Interviewer: The target is bacterial ATP synthase subunit delta, with this sequence: MSSEKIAKRYAKALMSLANGDQALQGRFDEQLAAIEELFQDKEVRKVISSPIVNPDLLKAVFDNVSAQIGASDVLKQFINLLVETRRTAVLPEIAAAFHKLYLTELGQTEATVVTAVALEPKEFEEIQAKVEEMLGKRVILSTQIDKSILGGFVIKIDNNLIDMSLRTKLDNMTKFAVS

The starting minibinder is: SIEDFRRFFRDLPNADPSPAGIRRTARRQYRIVAGVILEVLEEEIREGDDDEFIRHDIRVLRRLLA

Predicted starting complex, target first:
Amino acid sequence: MSSEKIAKRYAKALMSLANGDQALQGRFDEQLAAIEELFQDKEVRKVISSPIVNPDLLKAVFDNVSAQIGASDVLKQFINLLVETRRTAVLPEIAAAFHKLYLTELGQTEATVVTAVALEPKEFEEIQAKVEEMLGKRVILSTQIDKSILGGFVIKIDNNLIDMSLRTKLDNMTKFAVS
Amino acid sequence: SIEDFRRFFRDLPNADPSPAGIRRTARRQYRIVAGVILEVLEEEIREGDDDEFIRHDIRVLRRLLA
């Protein structure tokens, strides 16, 4: 049994708790992302990963985490129930699974644009619009810098790679390679 | 149930704001959230996703709701 399978079950449960409310879905997604970032903290990981931590201590840790990120009451109760079922170590996987469900609810997908230099906000918006036109749906675009591509840009979507080297398709985008 | 969850949040603005009322509201919320999780897990079993881990979690949730 993989943690991914367990995580999908709990992500579905949290999506049900959102009850079709996309604003609440978005808040859960944001709050889970904040929790995922806190799992990068060695002290948090040590407590969560320890097989000998008693449930009361673990609950106290997650009550503090919830307060720190400003978690909604529903999410706090969901996390407390993960303590009861002993599934708190799976929270990063739950966050990833919930994010995928959330994007599906929005009719959206995630993409990464890789450039040699940082994008200006206007260039970012132009790339996002072009990618959305190409895919026919909304795209959550993030950036990554990789100087080895020298110029133009590469777009990663769903583990696929679209090499958009790129001048002729995005005439105004050649500024990426110059800046 | 999901219907109980919807009713709980629809009625929340009318809840008793006293300290005792706040504790009652929090306990009811906890039980409703547990019920929704339980329903989702029970549906997973009906759809063929049945193993010792999901059954353990269902037993825990049923005990909490008893």
């Amino acid at each position: 049994m993989s943690s991914e399978k367990i995580a999908k079950r709990y992500a579905k449960a949290l999506m049900s708790l959102a009850n079709g409310d996309q604003a609440l879905q978005g808040r859960f997604d944001e709050q889970l992302a904040a929790i995922e970032e806190l799992f990068q903290d060695k002290e948090v990981r040590k407590v969560i990963s320890s097989p000998i931590v008693n449930p009361d201590l673990l609950k106290a840790v997650f009550d503090n985490v919830s307060a720190q990120i400003g978690a909604s009451d529903v999410l706090k109760q969901f996390i407390n129930l993960l303590v009861e079922t002993r599934r708190t170590a799976v929270l990063p996987e739950i966050a990833a699974a919930f994010h995928k469900l959330y994007l599906t609810e929005l009719g959206q997908t995630e993409a990464t644009v890789v450039t040699a230099v940082a994008l200006e906000p206007k260039e970012f918006e132009e790339i996002q619009a072009k990618v959305e036109e190409m895919l026919g749906k909304r795209v959550i675009l993030s950036t990554q810098i990789d100087k080895s591509i020298l110029g133009g840009f590469v777009i990663k979507i769903d583990n696929n790679l679209i090499d958009m080297s790129l001048r002729t398709k995005l005439d105004n985008m050649t500024k990426f390679a110059v800046s | 149930s999901i219907e109980d969850f919807r009713r709980f949040f629809r009625d929340l603005p009318n809840a008793d704001p006293s300290p005792a009322g706040i504790r009652r509201t929090a306990r009811r919320q906890y039980r409703i959230v547990a019920g929704v999780i339980l329903e989702v897990l029970e549906e997973e079993i009906r759809e063929g996703d049945d193993d010792e881990f999901i059954r353990h979690d269902i037993r825990v949730l049923r005990r909490l709701l008893a």

However believable they seem, the structures and binding effects described here are computed, not measured. What does Y30W do to the binder?

Designer: Y30, in the binder's second helix, rests against target Q77 and L81. With tryptophan there, the mutant is a poorer predicted binder. It cannot be placed reliably on the target, so its contacts are unknown, but the larger ring may not fit the space tyrosine occupies.

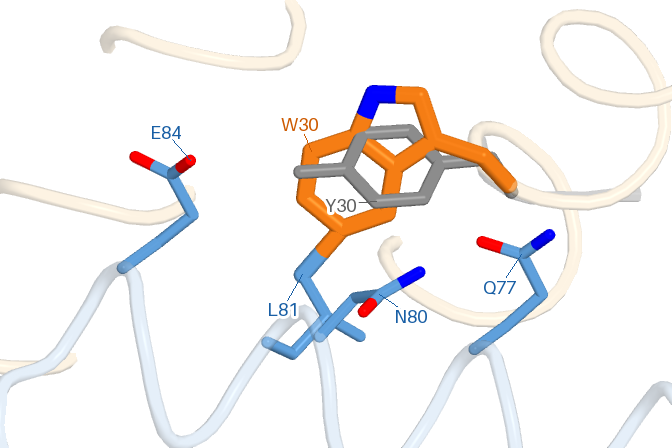
Y30W near target Q77, N80, L81 and E84, with the old side chain gray, the new one orange and target residues blue. Only one of the repeated predictions is pictured each time, with dashes for its possible hydrogen bonds; the description keeps to bonds found in a majority of the models.

Interviewer: What about D51Y together with L64H?

Designer: Binder D51, in a loop, touches target M1 and forms a salt bridge with R9, while L64, in the third helix, meets target E84. The pair is predicted to diminish binding. No dependable arrangement emerges. Losing either the negative charge or the hydrophobic contact could be responsible.

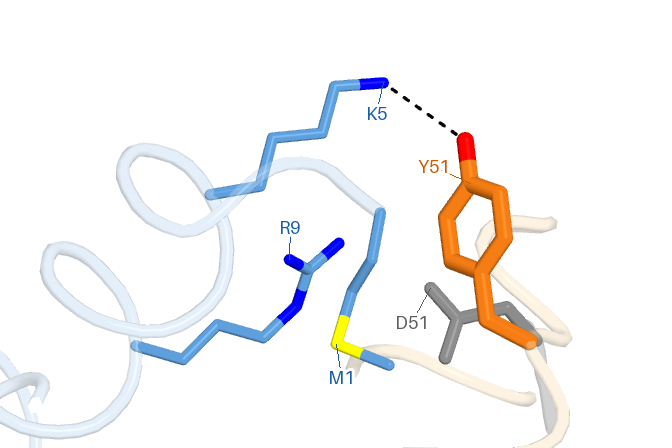
D51Y beside target M1, K5 and R9.

Interviewer: And V40H?

Designer: V40, in the second helix, sits against target K12 and A13. Histidine is expected to hurt. Its position is uncertain, though a polar ring plausibly suits this close approach to the target helix less well than compact valine.

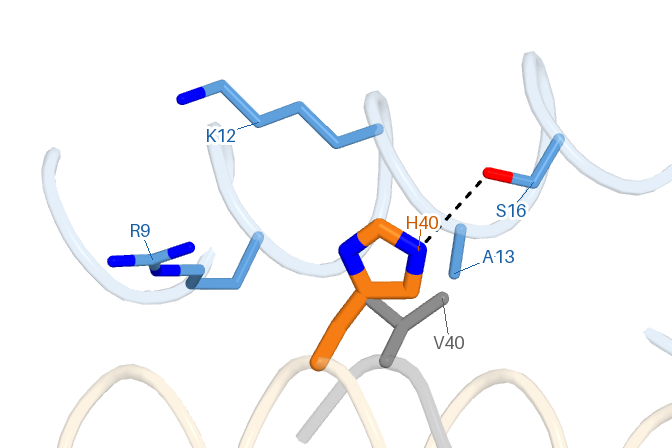
V40H with target R9, K12, A13 and S16.

Interviewer: How do R6Q and A34V fare together?

Designer: R6, in the first helix, touches and hydrogen-bonds to target N19, and A34, in the second, contacts target L81. This mutant is less likely to bind, by the model, and its placement is unresolved. Glutamine might fall short of N19, or valine might crowd L81, but the effects cannot be separated.

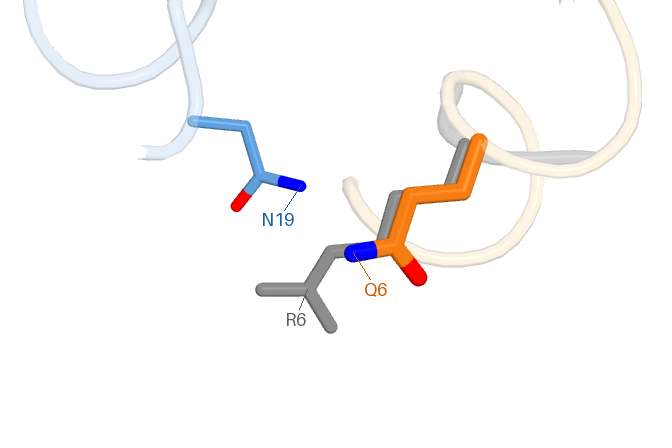
R6Q next to target N19.

Interviewer: What happens with E44L?

Designer: E44, in the second helix, makes a salt bridge with target K12. The change is predicted to be harmful. There is no trustworthy structure to explain why, but a large hydrophobic side chain may sit badly among the charged groups here.

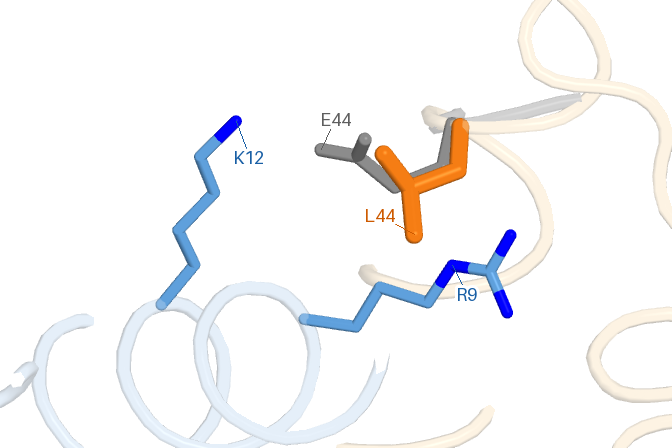
E44L, overlaid on the earlier design's pose, with target R9 and K12.

Interviewer: And F5L with D51S?

Designer: F5, in the first helix, lies against target L17 and V74, and binder D51 contacts target M1 and R9. Together the changes make a poorer predicted binder, with no clear docking position. Leucine may cover the hydrophobic patch less fully, and serine cannot keep the salt bridge. Either could account for the result.

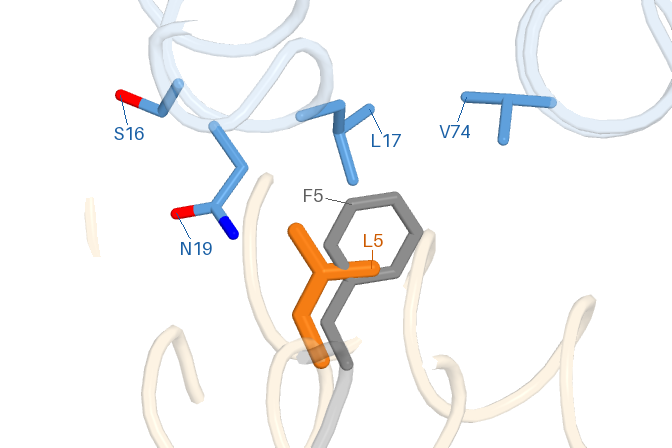
F5L among target S16, L17, N19 and V74.

Interviewer: What does Q29K do?

Designer: Q29, in the second helix, touches target D73 and Q77. Lysine leaves predicted binding about the same, so the starting design remains the incumbent. A salt bridge to D73 is chemically conceivable, but the modelled complex is too uncertain to show one.

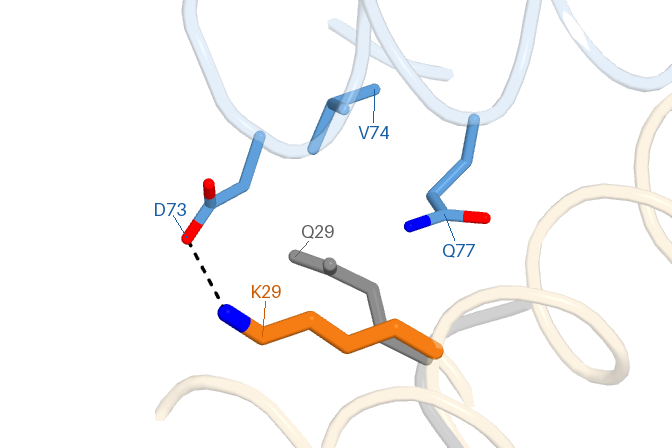
Q29K near target D73, V74 and Q77.

Interviewer: How about F53L?

Designer: F53, in the third helix, leans on target M1. Leucine is predicted to diminish binding. The new contacts cannot be read with confidence, but the broad aromatic ring may offer a surface that leucine cannot match.

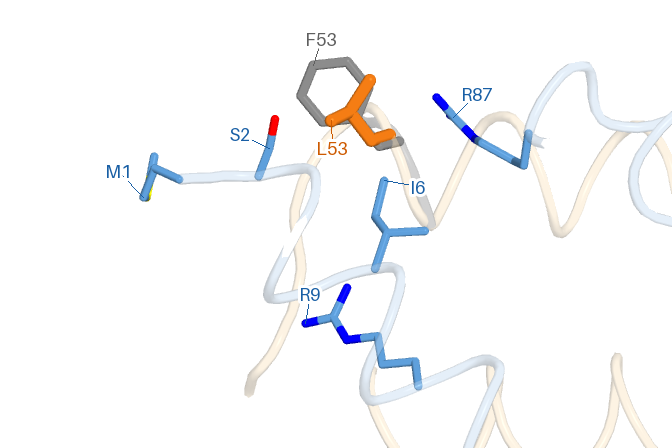
F53L with target M1, S2, I6, R9 and R87.

Interviewer: And V36H?

Designer: V36, in the second helix, makes a hydrophobic contact with target L17. By the model, the mutant is less likely to bind. It has no well-defined placement, and the likely difficulty is fitting a larger, polar ring against leucine.

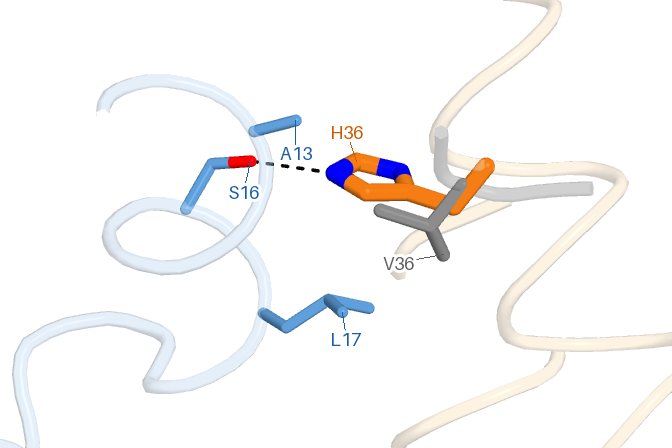
V36H beside target A13, S16 and L17.

Interviewer: What about E44A?

Designer: This removes the binder glutamate that pairs with target K12. It is predicted to boost binding greatly, and the mutant becomes the incumbent. A44 touches target R9, as binder V40 now does too. The salt bridges rearrange: binder E43 takes over target K12, and binder E47 pairs with R9. Meanwhile, binder D49 loses its bridge to target K5, and binder D51 lets go of M1 and R9.

Leucine also removes the charge, yet is expected to hurt, so small size seems to be what matters. Alanine probably leaves room for R9 to settle against the helix while neighboring glutamates supply the charge.

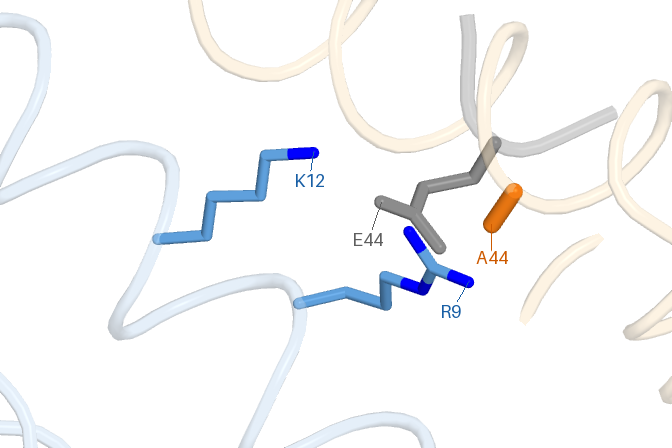
E44A with target R9 and K12.

Interviewer: On that background, what do A34L and V60P do?

Designer: Binder A34 contacts target L81, and V60, in the third helix, contacts target T85. The result is a far poorer predicted binder, for which no reliable complex appears. Proline lacks the backbone hydrogen needed for helical hydrogen bonding, and leucine may overfill alanine's space. Both are plausible causes, and neither is isolated.

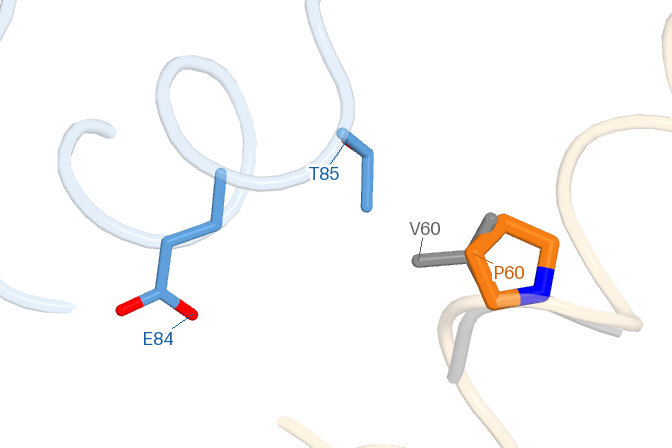
V60P near target E84 and T85.

Interviewer: What happens with L64F?

Designer: Binder L64 rests against target E84. Phenylalanine is expected to hurt. Its ring only grazes E84, although binder Y30 gains a contact with target N80. A flat, rigid ring may follow the glutamate's carbon chain less well than an aliphatic side chain does.

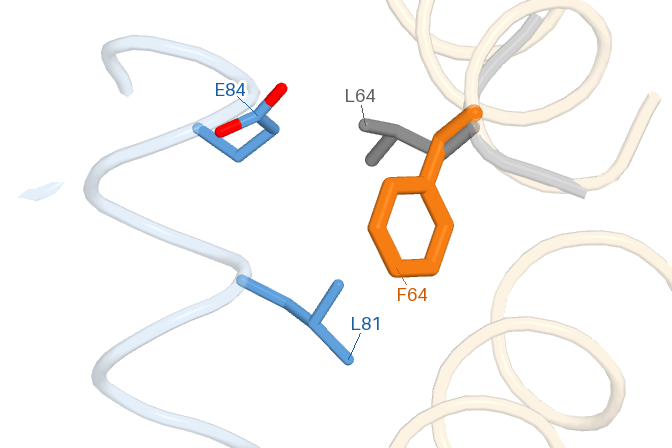
L64F beside target L81 and E84.

Interviewer: And L64I?

Designer: This replaces the same leucine against target E84. It is predicted to be helpful, and joins E44A in the incumbent. I64 keeps the E84 contact, binder V60 now reaches E84 too, and binder Y30 meets target N80. That last contact also appears with phenylalanine, so it cannot explain the gain alone. Isoleucine's branching may let this end of the helix fit more snugly.

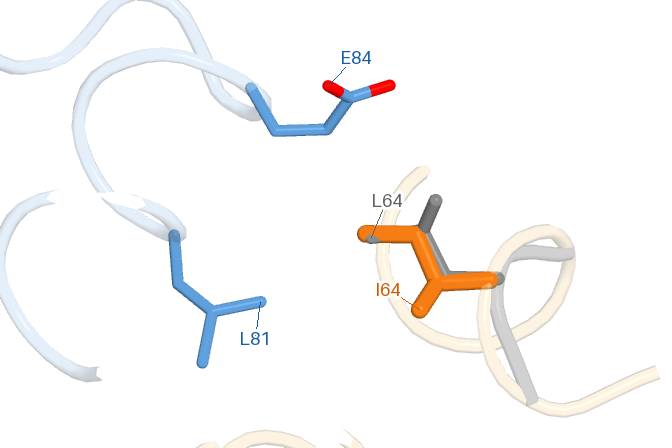
L64I beside target L81 and E84.

Interviewer: How do F9Q and Q29L fare together?

Designer: F9, in the first helix, touches target V74 in the starting design but has no consistent target contact in the incumbent. Binder Q29 lies against target D73 and Q77. This mutant is much more likely to bind, by the model, and both changes are kept. Q9 makes no lasting contact either, while L29 retains D73 and Q77 and adds target V74. Better hydrophobic coverage of V74 is a reasonable explanation, but neither change appears alone, so the credit cannot be assigned.

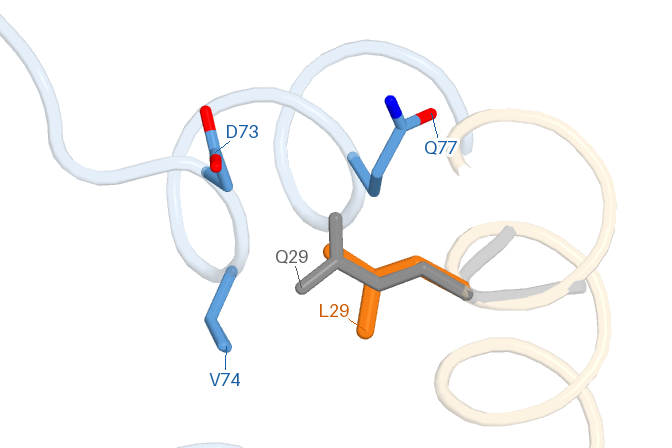
Q29L with target D73, V74 and Q77.

Interviewer: What does A44V do?

Designer: Binder A44 sits against target R9. Valine is predicted to diminish binding, so alanine stays. V44 still touches R9, but binder L41 loses its contact there, and binder D57 loses target I6 while gaining T85. The extra bulk may nudge the surfaces out of register, which would agree with the leucine result.

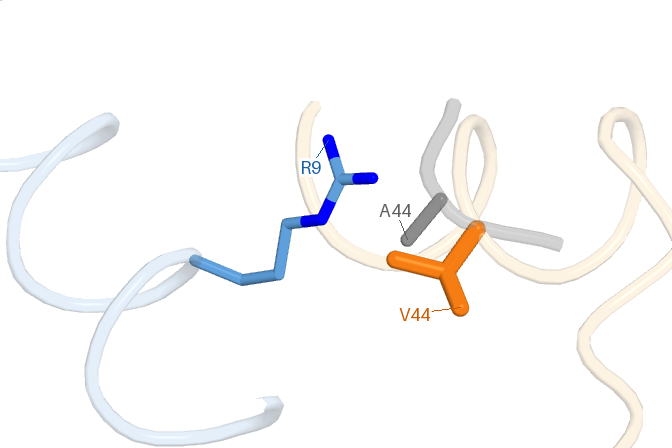
A44V next to target R9.

Interviewer: Which design comes out best overall?

Designer: The one carrying F9Q, Q29L, E44A and L64I. It is a far better predicted binder than the start, and its interface is modelled with confidence.

Its sequence is: SIEDFRRFQRDLPNADPSPAGIRRTARRLYRIVAGVILEVLEEAIREGDDDEFIRHDIRVLRRILA

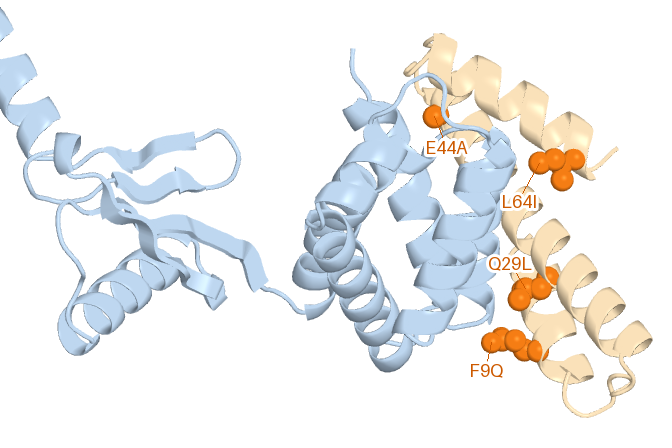
The whole final complex, with the target pale blue, the binder pale orange and the side chains that differ from the start as orange spheres.

Interviewer: So what does this target want from a binder?

Designer: The predictions favor a largely hydrophobic face on the binder's second helix. Binder L29, Y30, V33, A34, V36 and I37 together cover target Y10, A13, L17, V74, Q77, F78 and L81. From the first helix, aromatic F5 adds to the coverage of target L17 and V74, and R6 hydrogen-bonds to target N19.

Around target R9 and K12, they favor compact side chains bordered by acids: valine at binder position 40 and alanine at 44, with E43, E47 and D49 supplying salt bridges. On the third helix, they favor phenylalanine at 53, which ends up against target R87, and aliphatic V60 and I64 along target E84. Binder D57 hydrogen-bonds to target Y10 and pairs with R87. Some of these roles, including those of binder V33, I37 and D57, rest on modelled contacts alone, since no mutant varies them.

The predictions disfavor histidine at binder positions 36 and 40, tryptophan at 30, leucine at 53, phenylalanine at 64, and bulkier replacements for alanine at 44. Enlarging A34 or putting proline in the third helix also looks risky, though that evidence comes from paired changes. Overall, they favor a close fit over added bulk, even at the cost of a salt bridge that a neighbor can replace.